The target is the preprotein translocase subunit SecD from Burkholderiales, possibly just one domain of it.

Target sequence: MKAEAVLPDHVNRVEIDGVSIRKGTVAAFLASARVWTDAQAAAHAREEAERDLLDTLPSLRVLGLFDVLEIRDARLRAFVDAH

Starting minibinder: EIIVIKSPKEKLKAKAQLIGEDLVEVRKNNPEELDPGIKKGDEEFRKEIEEELAKGKSSDKVYERAFEYLEELAKNQ

Computed backbone of the complex, before any changes:
């Protein structure tokens, strides 16, 4: 085990560049993206997923998620780029 | 509690931790679901982290931390 992690287990939020980011924001984005891209999901679930995606984008941009990962689904990538 | 991250070195560590821990957790709970298009091979993800660190202000410890999380993700495929 290397040296201690920057974020201890009891800390749920960090502020980076003036933005408060919750632990779990990346996981939330991925779960919402799964629903948003799922052709078999109910329409209301996809609409809720879309709102949830939008809610996470500011935090993800501060984290630099899209600078180090590629969105491969073209529809999702266009959606994220437009917002 | 909120921790405010101001150091460029600790900022890279925190970003790597926040991304890496969630990717490991998602893979563990839903192995087929790292994939609404963030599925590059773990090697490609590792290379992208390396490239980002090379552009930045560099910190060997942040680099090691990011790789540790990425290597755990790759190991749990």
């Amino acid at each position: 085990m290397k040296a201690e992690a920057v974020l201890p287990d009891h800390v749920n939020r960090v502020e980076i560049d003036g933005v408060s980011i919750r632990k779990g924001t990346v996981a939330a984005f991925l779960a919402s993206a799964r629903v948003w891209t799922d052709a078999q999901a109910a329409a209301h679930a996809r609409e809720e997923a879309e709102r949830d995606l939008l809610d996470t984008l500011p935090s993800l941009r501060v984290l630099g998620l899209f600078d180090v990962l590629e969105i491969r689904d073209a529809r999702l990538r266009a959606f994220v780029d437009a917002h | 509690e909120i921790i405010v991250i101001k150091s460029p070195k600790e900022k890279l560590k925190a970003k790597a931790q926040l991304i890496g821990e969630d990717l490991v957790e998602v893979r563990k709970n839903n192995p087929e679901e790292l994939d609404p298009g963030i599925k590059k091979g773990d090697e490609e993800f590792r290379k992208e982290i390396e490239e980002e660190l090379a552009k930045g202000k560099s910190s060997d410890k942040v680099y090691e931390r990011a790789f540790e999380y990425l290597e755990e993700l790759a190991k749990n495929q």

All structures and outcomes here are computed predictions, with no experimental confirmation.

The first design changes the binder's Leu18 to Ala and Glu44 to Phe. Leu18, in the first helix, rests against target Leu7, Lys23 and Leu63, while Glu44 has no steady partner. Predicted binding deteriorates relative to the start, and no reliable pose emerges. Alanine may be too small to fill leucine's place, though either substitution could be responsible.

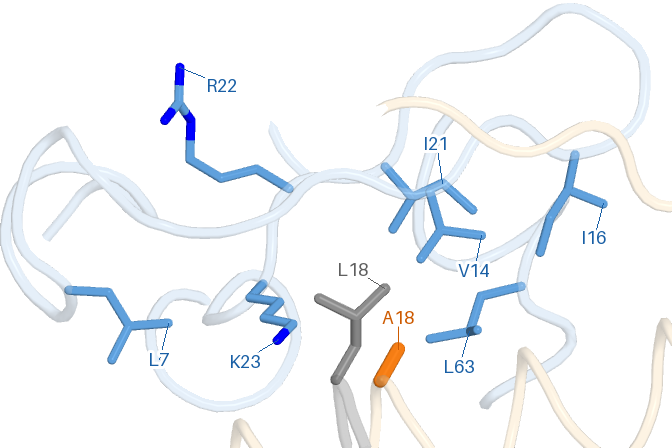
Leu18 to Ala near target Leu7, Lys23 and Leu63, with the old side chain gray, the new one orange and target residues blue. Here and below, any dashes link polar atoms that lie close in one sampled model; the description keeps to bonds found in a majority of the models.

Let's talk about Gln17 to Met, again made on the starting design. This first-helix glutamine touches target Ala5 and hydrogen-bonds to the backbone of Val6 and Leu7. The substitution hurts predicted binding and leaves the binder's placement uncertain. Methionine has similar reach but lacks the amide that probably anchors this spot.

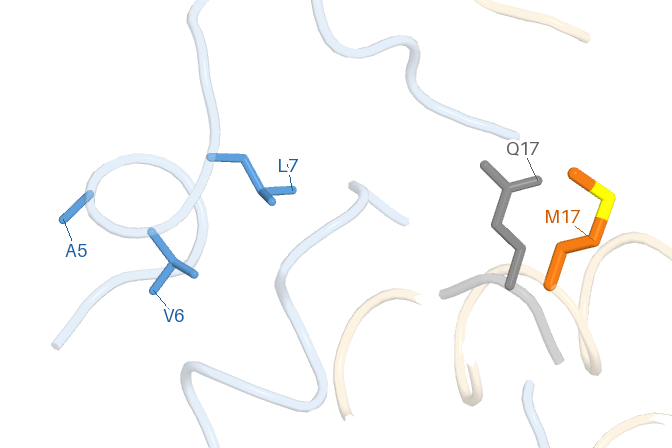
Gln17 to Met beside target Ala5, Val6 and Leu7.

Next come Lys15 to Glu and Glu68 to Arg. Lys15 lies against target Ile16 and Leu63 and hydrogen-bonds to the Val62 backbone; Glu68 makes no lasting contact. The modelled grip is looser than before, with no dependable pose. One possible reason is that glutamate cannot donate lysine's hydrogen bond.

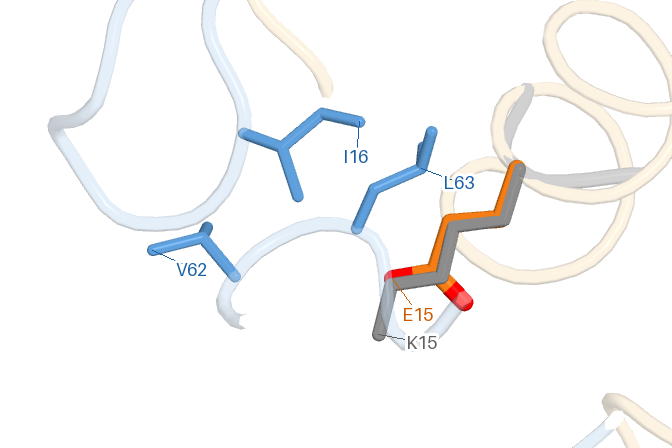
Lys15 to Glu near target Ile16, Val62 and Leu63.

Glu1 to Arg and Leu23 to Val alter two marginal contacts. The terminal Glu1 grazes target Val11, Asn12 and Arg13, and Leu23 brushes target Val26, Leu30 and Leu69. Predicted binding weakens, and the binder cannot be placed with confidence. Such faint contacts don't explain the loss.

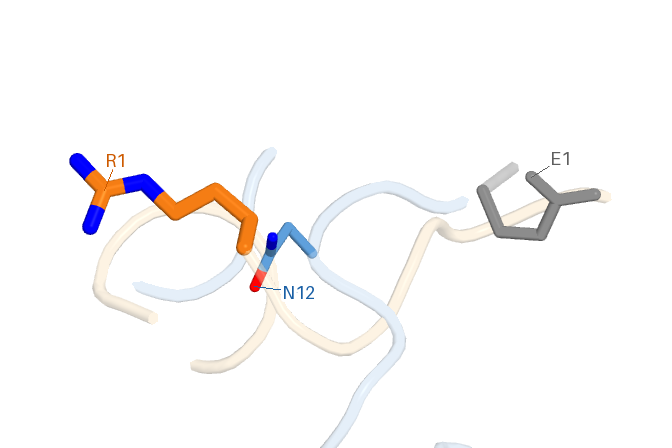
Glu1 to Arg near target Asn12, with the variant overlaid on the earlier pose.

Now consider Lys13 to Arg with Lys15 to Leu. Lys13 touches target Val6, and Lys15 supplies the bond to target Val62. The pair hurts computed binding and leaves the pose unresolved. Leucine keeps lysine's greasy character but loses its bonding tip, which may matter, although Arg13 could also contribute.

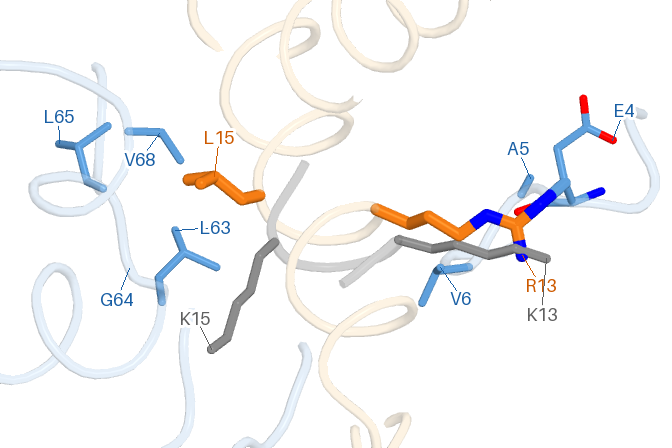
Lys15 to Leu and Lys13 to Arg, with target Val6, Leu63 and Leu65.

Another design pairs Lys11 to Asn with Lys15 to Val. Both lysines touch target Ile16, and Lys11 forms a salt bridge with target Asp17. The predicted grip loosens, again without a trustworthy pose. The shorter, neutral side chains probably give up both the salt bridge and Lys15's hydrogen bond.

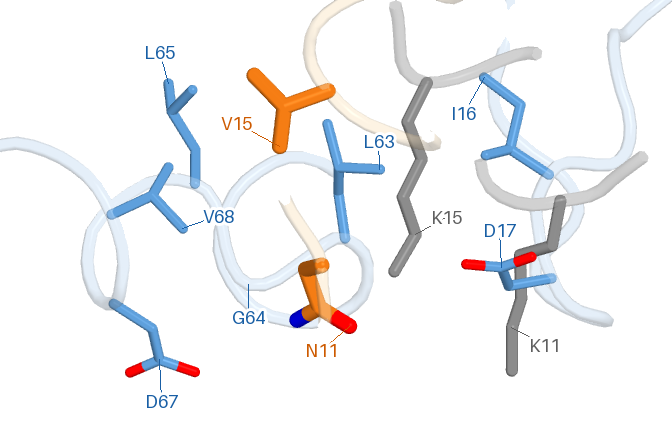
Lys15 to Val and Lys11 to Asn, with target Ile16, Asp17 and Leu63.

Asp22 to Glu comes with Glu48 to Val, which is off the interface. Asp22 hydrogen-bonds to the backbone of target Thr25, Val26 and Ala27, at the start of a helix. Modelled binding deteriorates, and the new contacts are uncertain. Aspartate suits the exposed backbone NH groups at a helix's beginning, and glutamate's extra carbon may spoil that geometry.

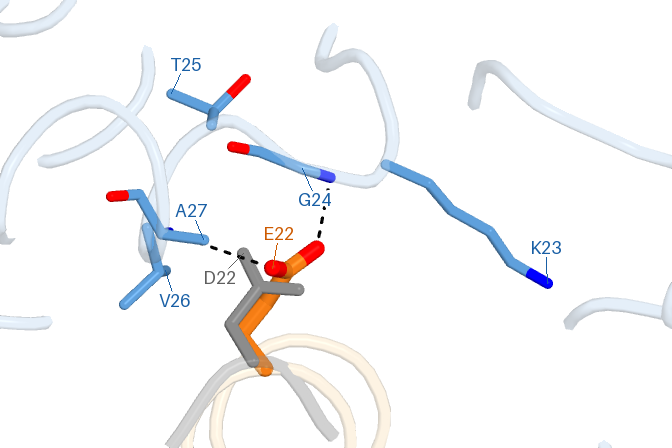
Asp22 to Glu beside target Thr25, Val26 and Ala27.

Take Gln17 to Leu with Glu52 to Met. Of the old residues, only Gln17 steadily engages the target, bonding to its Val6 and Leu7 backbone. The pair is predicted to hurt binding and yields no clear pose, so the start remains the best design so far. Like methionine, leucine cannot replace glutamine's hydrogen bonds, a likely shared cause.

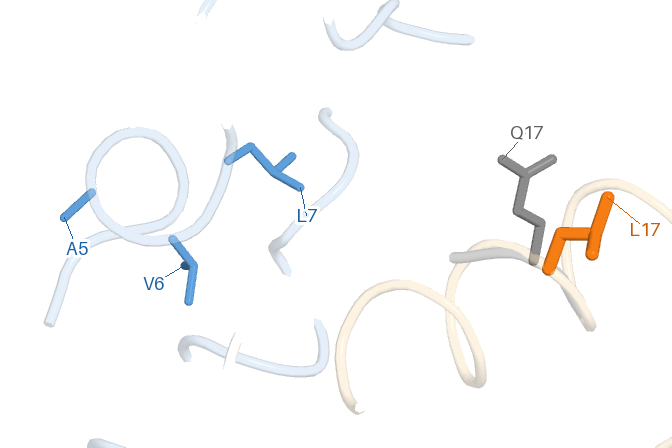
Gln17 to Leu beside target Ala5, Val6 and Leu7.

Let's talk about Gly37 to Val, in the binder's second strand. The glycine only skims the target from Glu70 to Asp73. The predicted grip is tighter than before, and Val37 is carried forward. It nestles against target Leu30 and Leu69, probably helping by covering hydrophobic surface with a side chain that favors strands. Nearby, binder Glu33 gains contacts with target Leu30 and Ala31, while binder Ile38 leaves target Leu69.

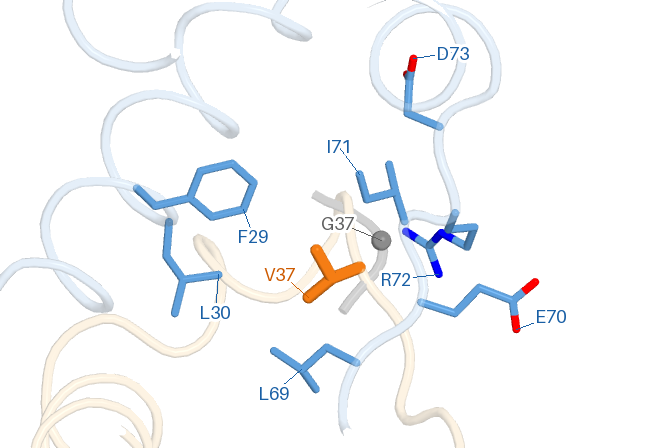
Gly37 to Val among target Leu30, Leu69 and Glu70 through Asp73.

Asp42 to Ser changes a binder loop residue with no steady target contact. Relative to the best design so far, predicted binding is essentially unchanged. Serine finds no partner either, which likely explains the indifference, and it is not kept.

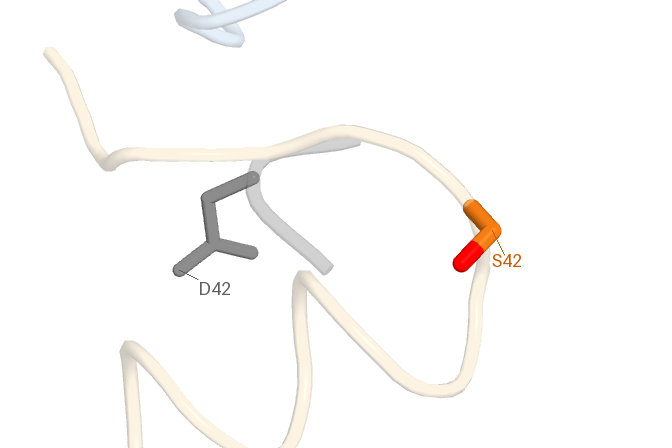
Asp42 to Ser, with the old binder overlaid on the new pose and no target residue close enough to draw.

Next are Asp22 to Tyr and Lys39 to Met. Asp22 now bonds to the backbone of target Gly24, Val26 and Ala27, while Lys39 lightly touches target Val68, Leu69 and Glu70. The pair hurts predicted binding severely, leaving no reliable pose. A bulky ring probably cannot reproduce aspartate's close fit, though Met39's share is unknown.

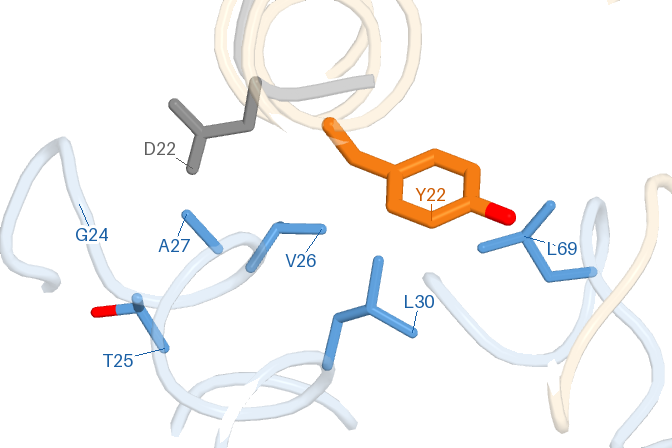
Asp22 to Tyr near target Gly24, Val26, Ala27 and Leu30.

Asp60 to Glu sits in the binder's fourth helix, off the interface. The modelled grip is about as tight as before, and the substitution is left behind. Glu60 also stays clear of the target, and binder Ile38 loses its packing against target Glu70 at no evident cost.

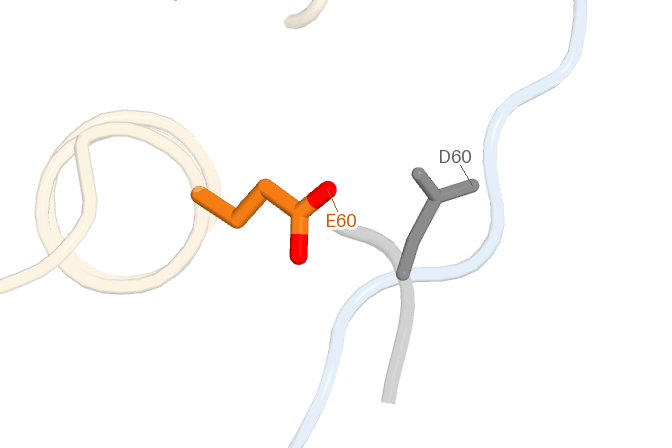
Asp60 to Glu, with the old binder overlaid on the new pose and no target residue within drawing range.

Now consider Lys39 to Leu with Tyr63 to Ile. Lys39, in the second strand, grazes target Val68 through Glu70; Tyr63 has no steady partner. Predicted binding improves, and both substitutions join the best design so far. Leu39 settles against target Leu69, binder Val37 gains a backbone hydrogen bond to target Arg72, and Ile63 stays off the interface. The leucine pairing is the plausible cause, but it isn't tested alone.

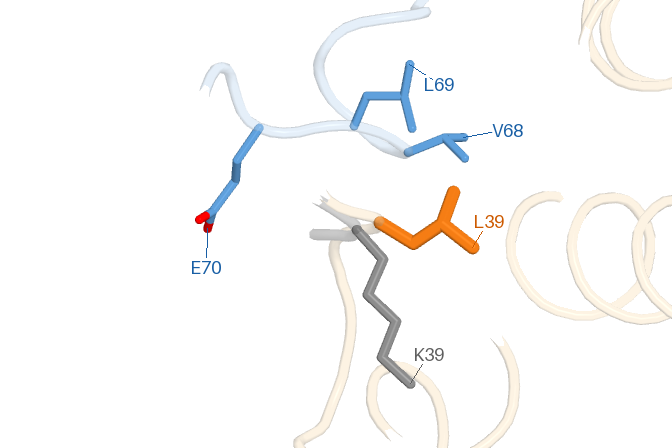
Lys39 to Leu beside target Val68, Leu69 and Glu70.

Another design combines Ala14 to Leu with Asp35 to Tyr. Ala14 just reaches target Val6 and Ile16, and Asp35 bonds through its backbone to target Arg72. The combination hurts computed binding. Tyr35 keeps that bond and Leu14 meets target Leu7, Val14 and Ile16, but the binder's N-terminal stretch loses packing against target Arg13 and Val14, plus a backbone bond to Arg13. The larger leucine may crowd the first strand, outweighing a new salt bridge between binder Arg46 and target Glu70.

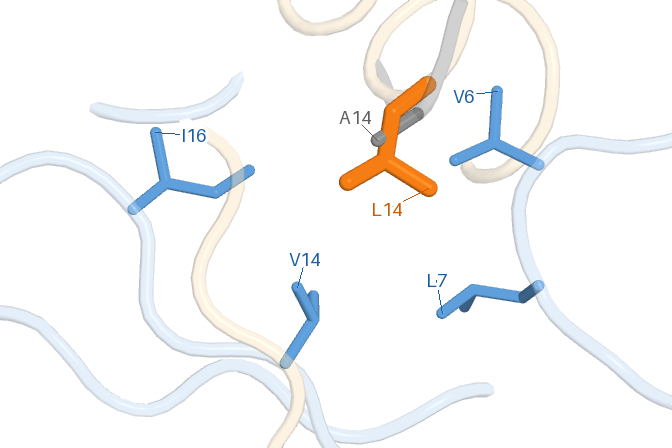
Ala14 to Leu among target Val6, Leu7, Val14 and Ile16.

Leu18 to Tyr comes with Ile38 to Asn. Leu18 sits among target Leu7, Lys23 and Leu63, and Ile38 pairs backbones with target Glu70. The predicted grip is far looser. Asn38 preserves the pairing and touches target Arg72, while Tyr18 lies against target Ile21, Arg22 and Lys23, abandoning both leucines. Together with the alanine design, this suggests position 18 needs a medium-sized hydrophobic residue, though neither design isolates it.

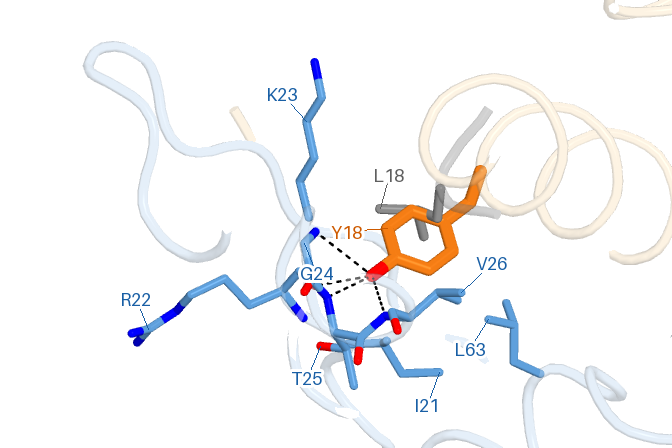
Leu18 to Tyr near target Ile21, Arg22, Lys23 and Leu63.

Take Ile3 to Leu with Ala66 to Phe. Ile3, in the first strand, touches target Val11 and pairs backbones with Arg13 and Glu15; the fourth helix's Ala66 has no steady contact. Predicted binding improves greatly, and both are kept. Leu3 retains the backbone bonds but loses the Val11 contact, while Phe66 and binder Ile19 now meet target Val68. The ring may extend the hydrophobic interface, although the two substitutions' effects can't be separated.

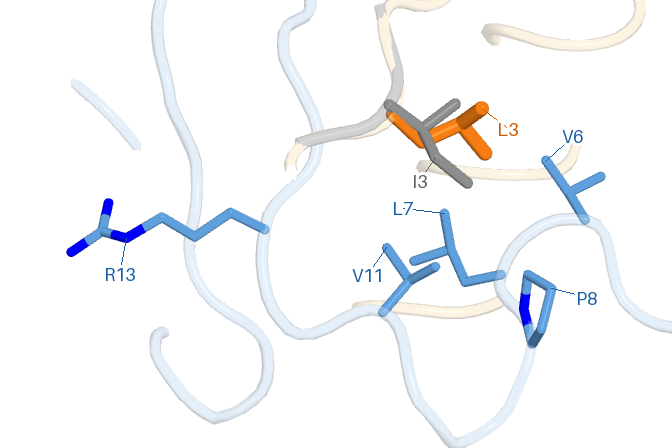
Ile3 to Leu near target Leu7, Val11 and Arg13.

Next come Asp22 to Pro and Leu73 to Val. Asp22 bonds to the backbone of target Val26 and Ala27, while Leu73 only brushes target Asp67. The pair badly hurts predicted binding, and no dependable pose remains. Proline cannot make those side-chain bonds and may distort the first helix, making it the likelier culprit.

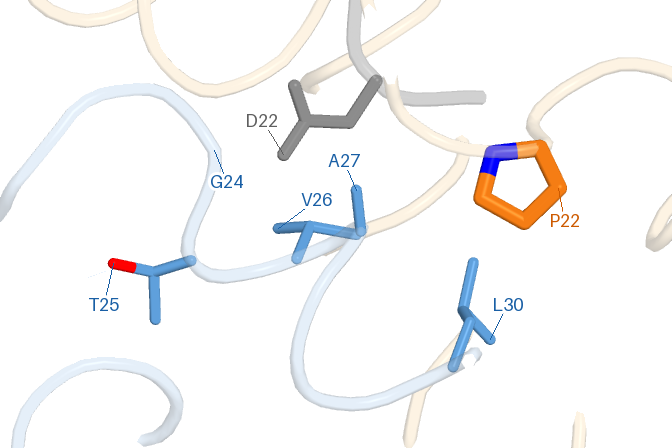
Asp22 to Pro near target Gly24 through Ala27, with the variant overlaid on the earlier pose.

The best design overall carries Ile3 to Leu, Gly37 to Val, Lys39 to Leu, Tyr63 to Ile and Ala66 to Phe. It has a confidently modelled interface and is predicted to bind far better than the start.

Final sequence: EILVIKSPKEKLKAKAQLIGEDLVEVRKNNPEELDPVILKGDEEFRKEIEEELAKGKSSDKVIERFFEYLEELAKNQ

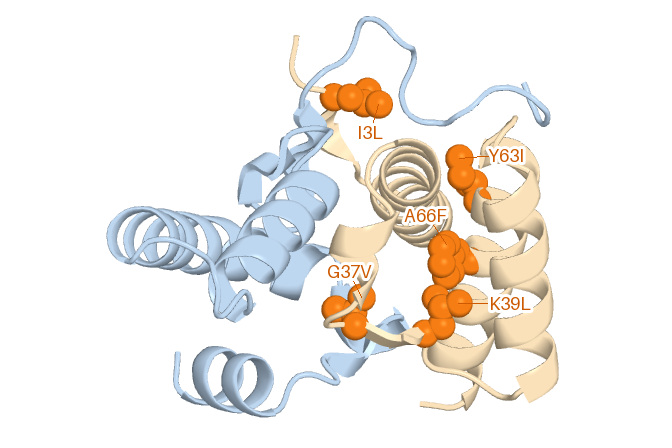
The final complex, with the target pale blue, the binder pale orange and side chains that differ from the start as orange spheres.

For this target, the predictions favor a binder that pairs backbones in two places: positions 3 and 5 with target Arg13 and Glu15, and positions 36, 38 and 40 with the target stretch from Val68 to Asp73. They also favor hydrophobic cover for target Leu30, Val68 and Leu69, supplied by Val37, Leu39 and Phe66. Only Val37's benefit is shown on its own.

Along the binder's first helix, the preferred pattern is a leucine at 18 surrounded by well-matched polar groups: Lys11 for target Asp17, and Lys15, Gln17 and Asp22 for the target's backbone. The predictions argue against trading these for greasy side chains, resizing 18 or 22, and possibly adding bulk at 14. Modest changes away from the interface, at 42 and 60, make little predicted difference.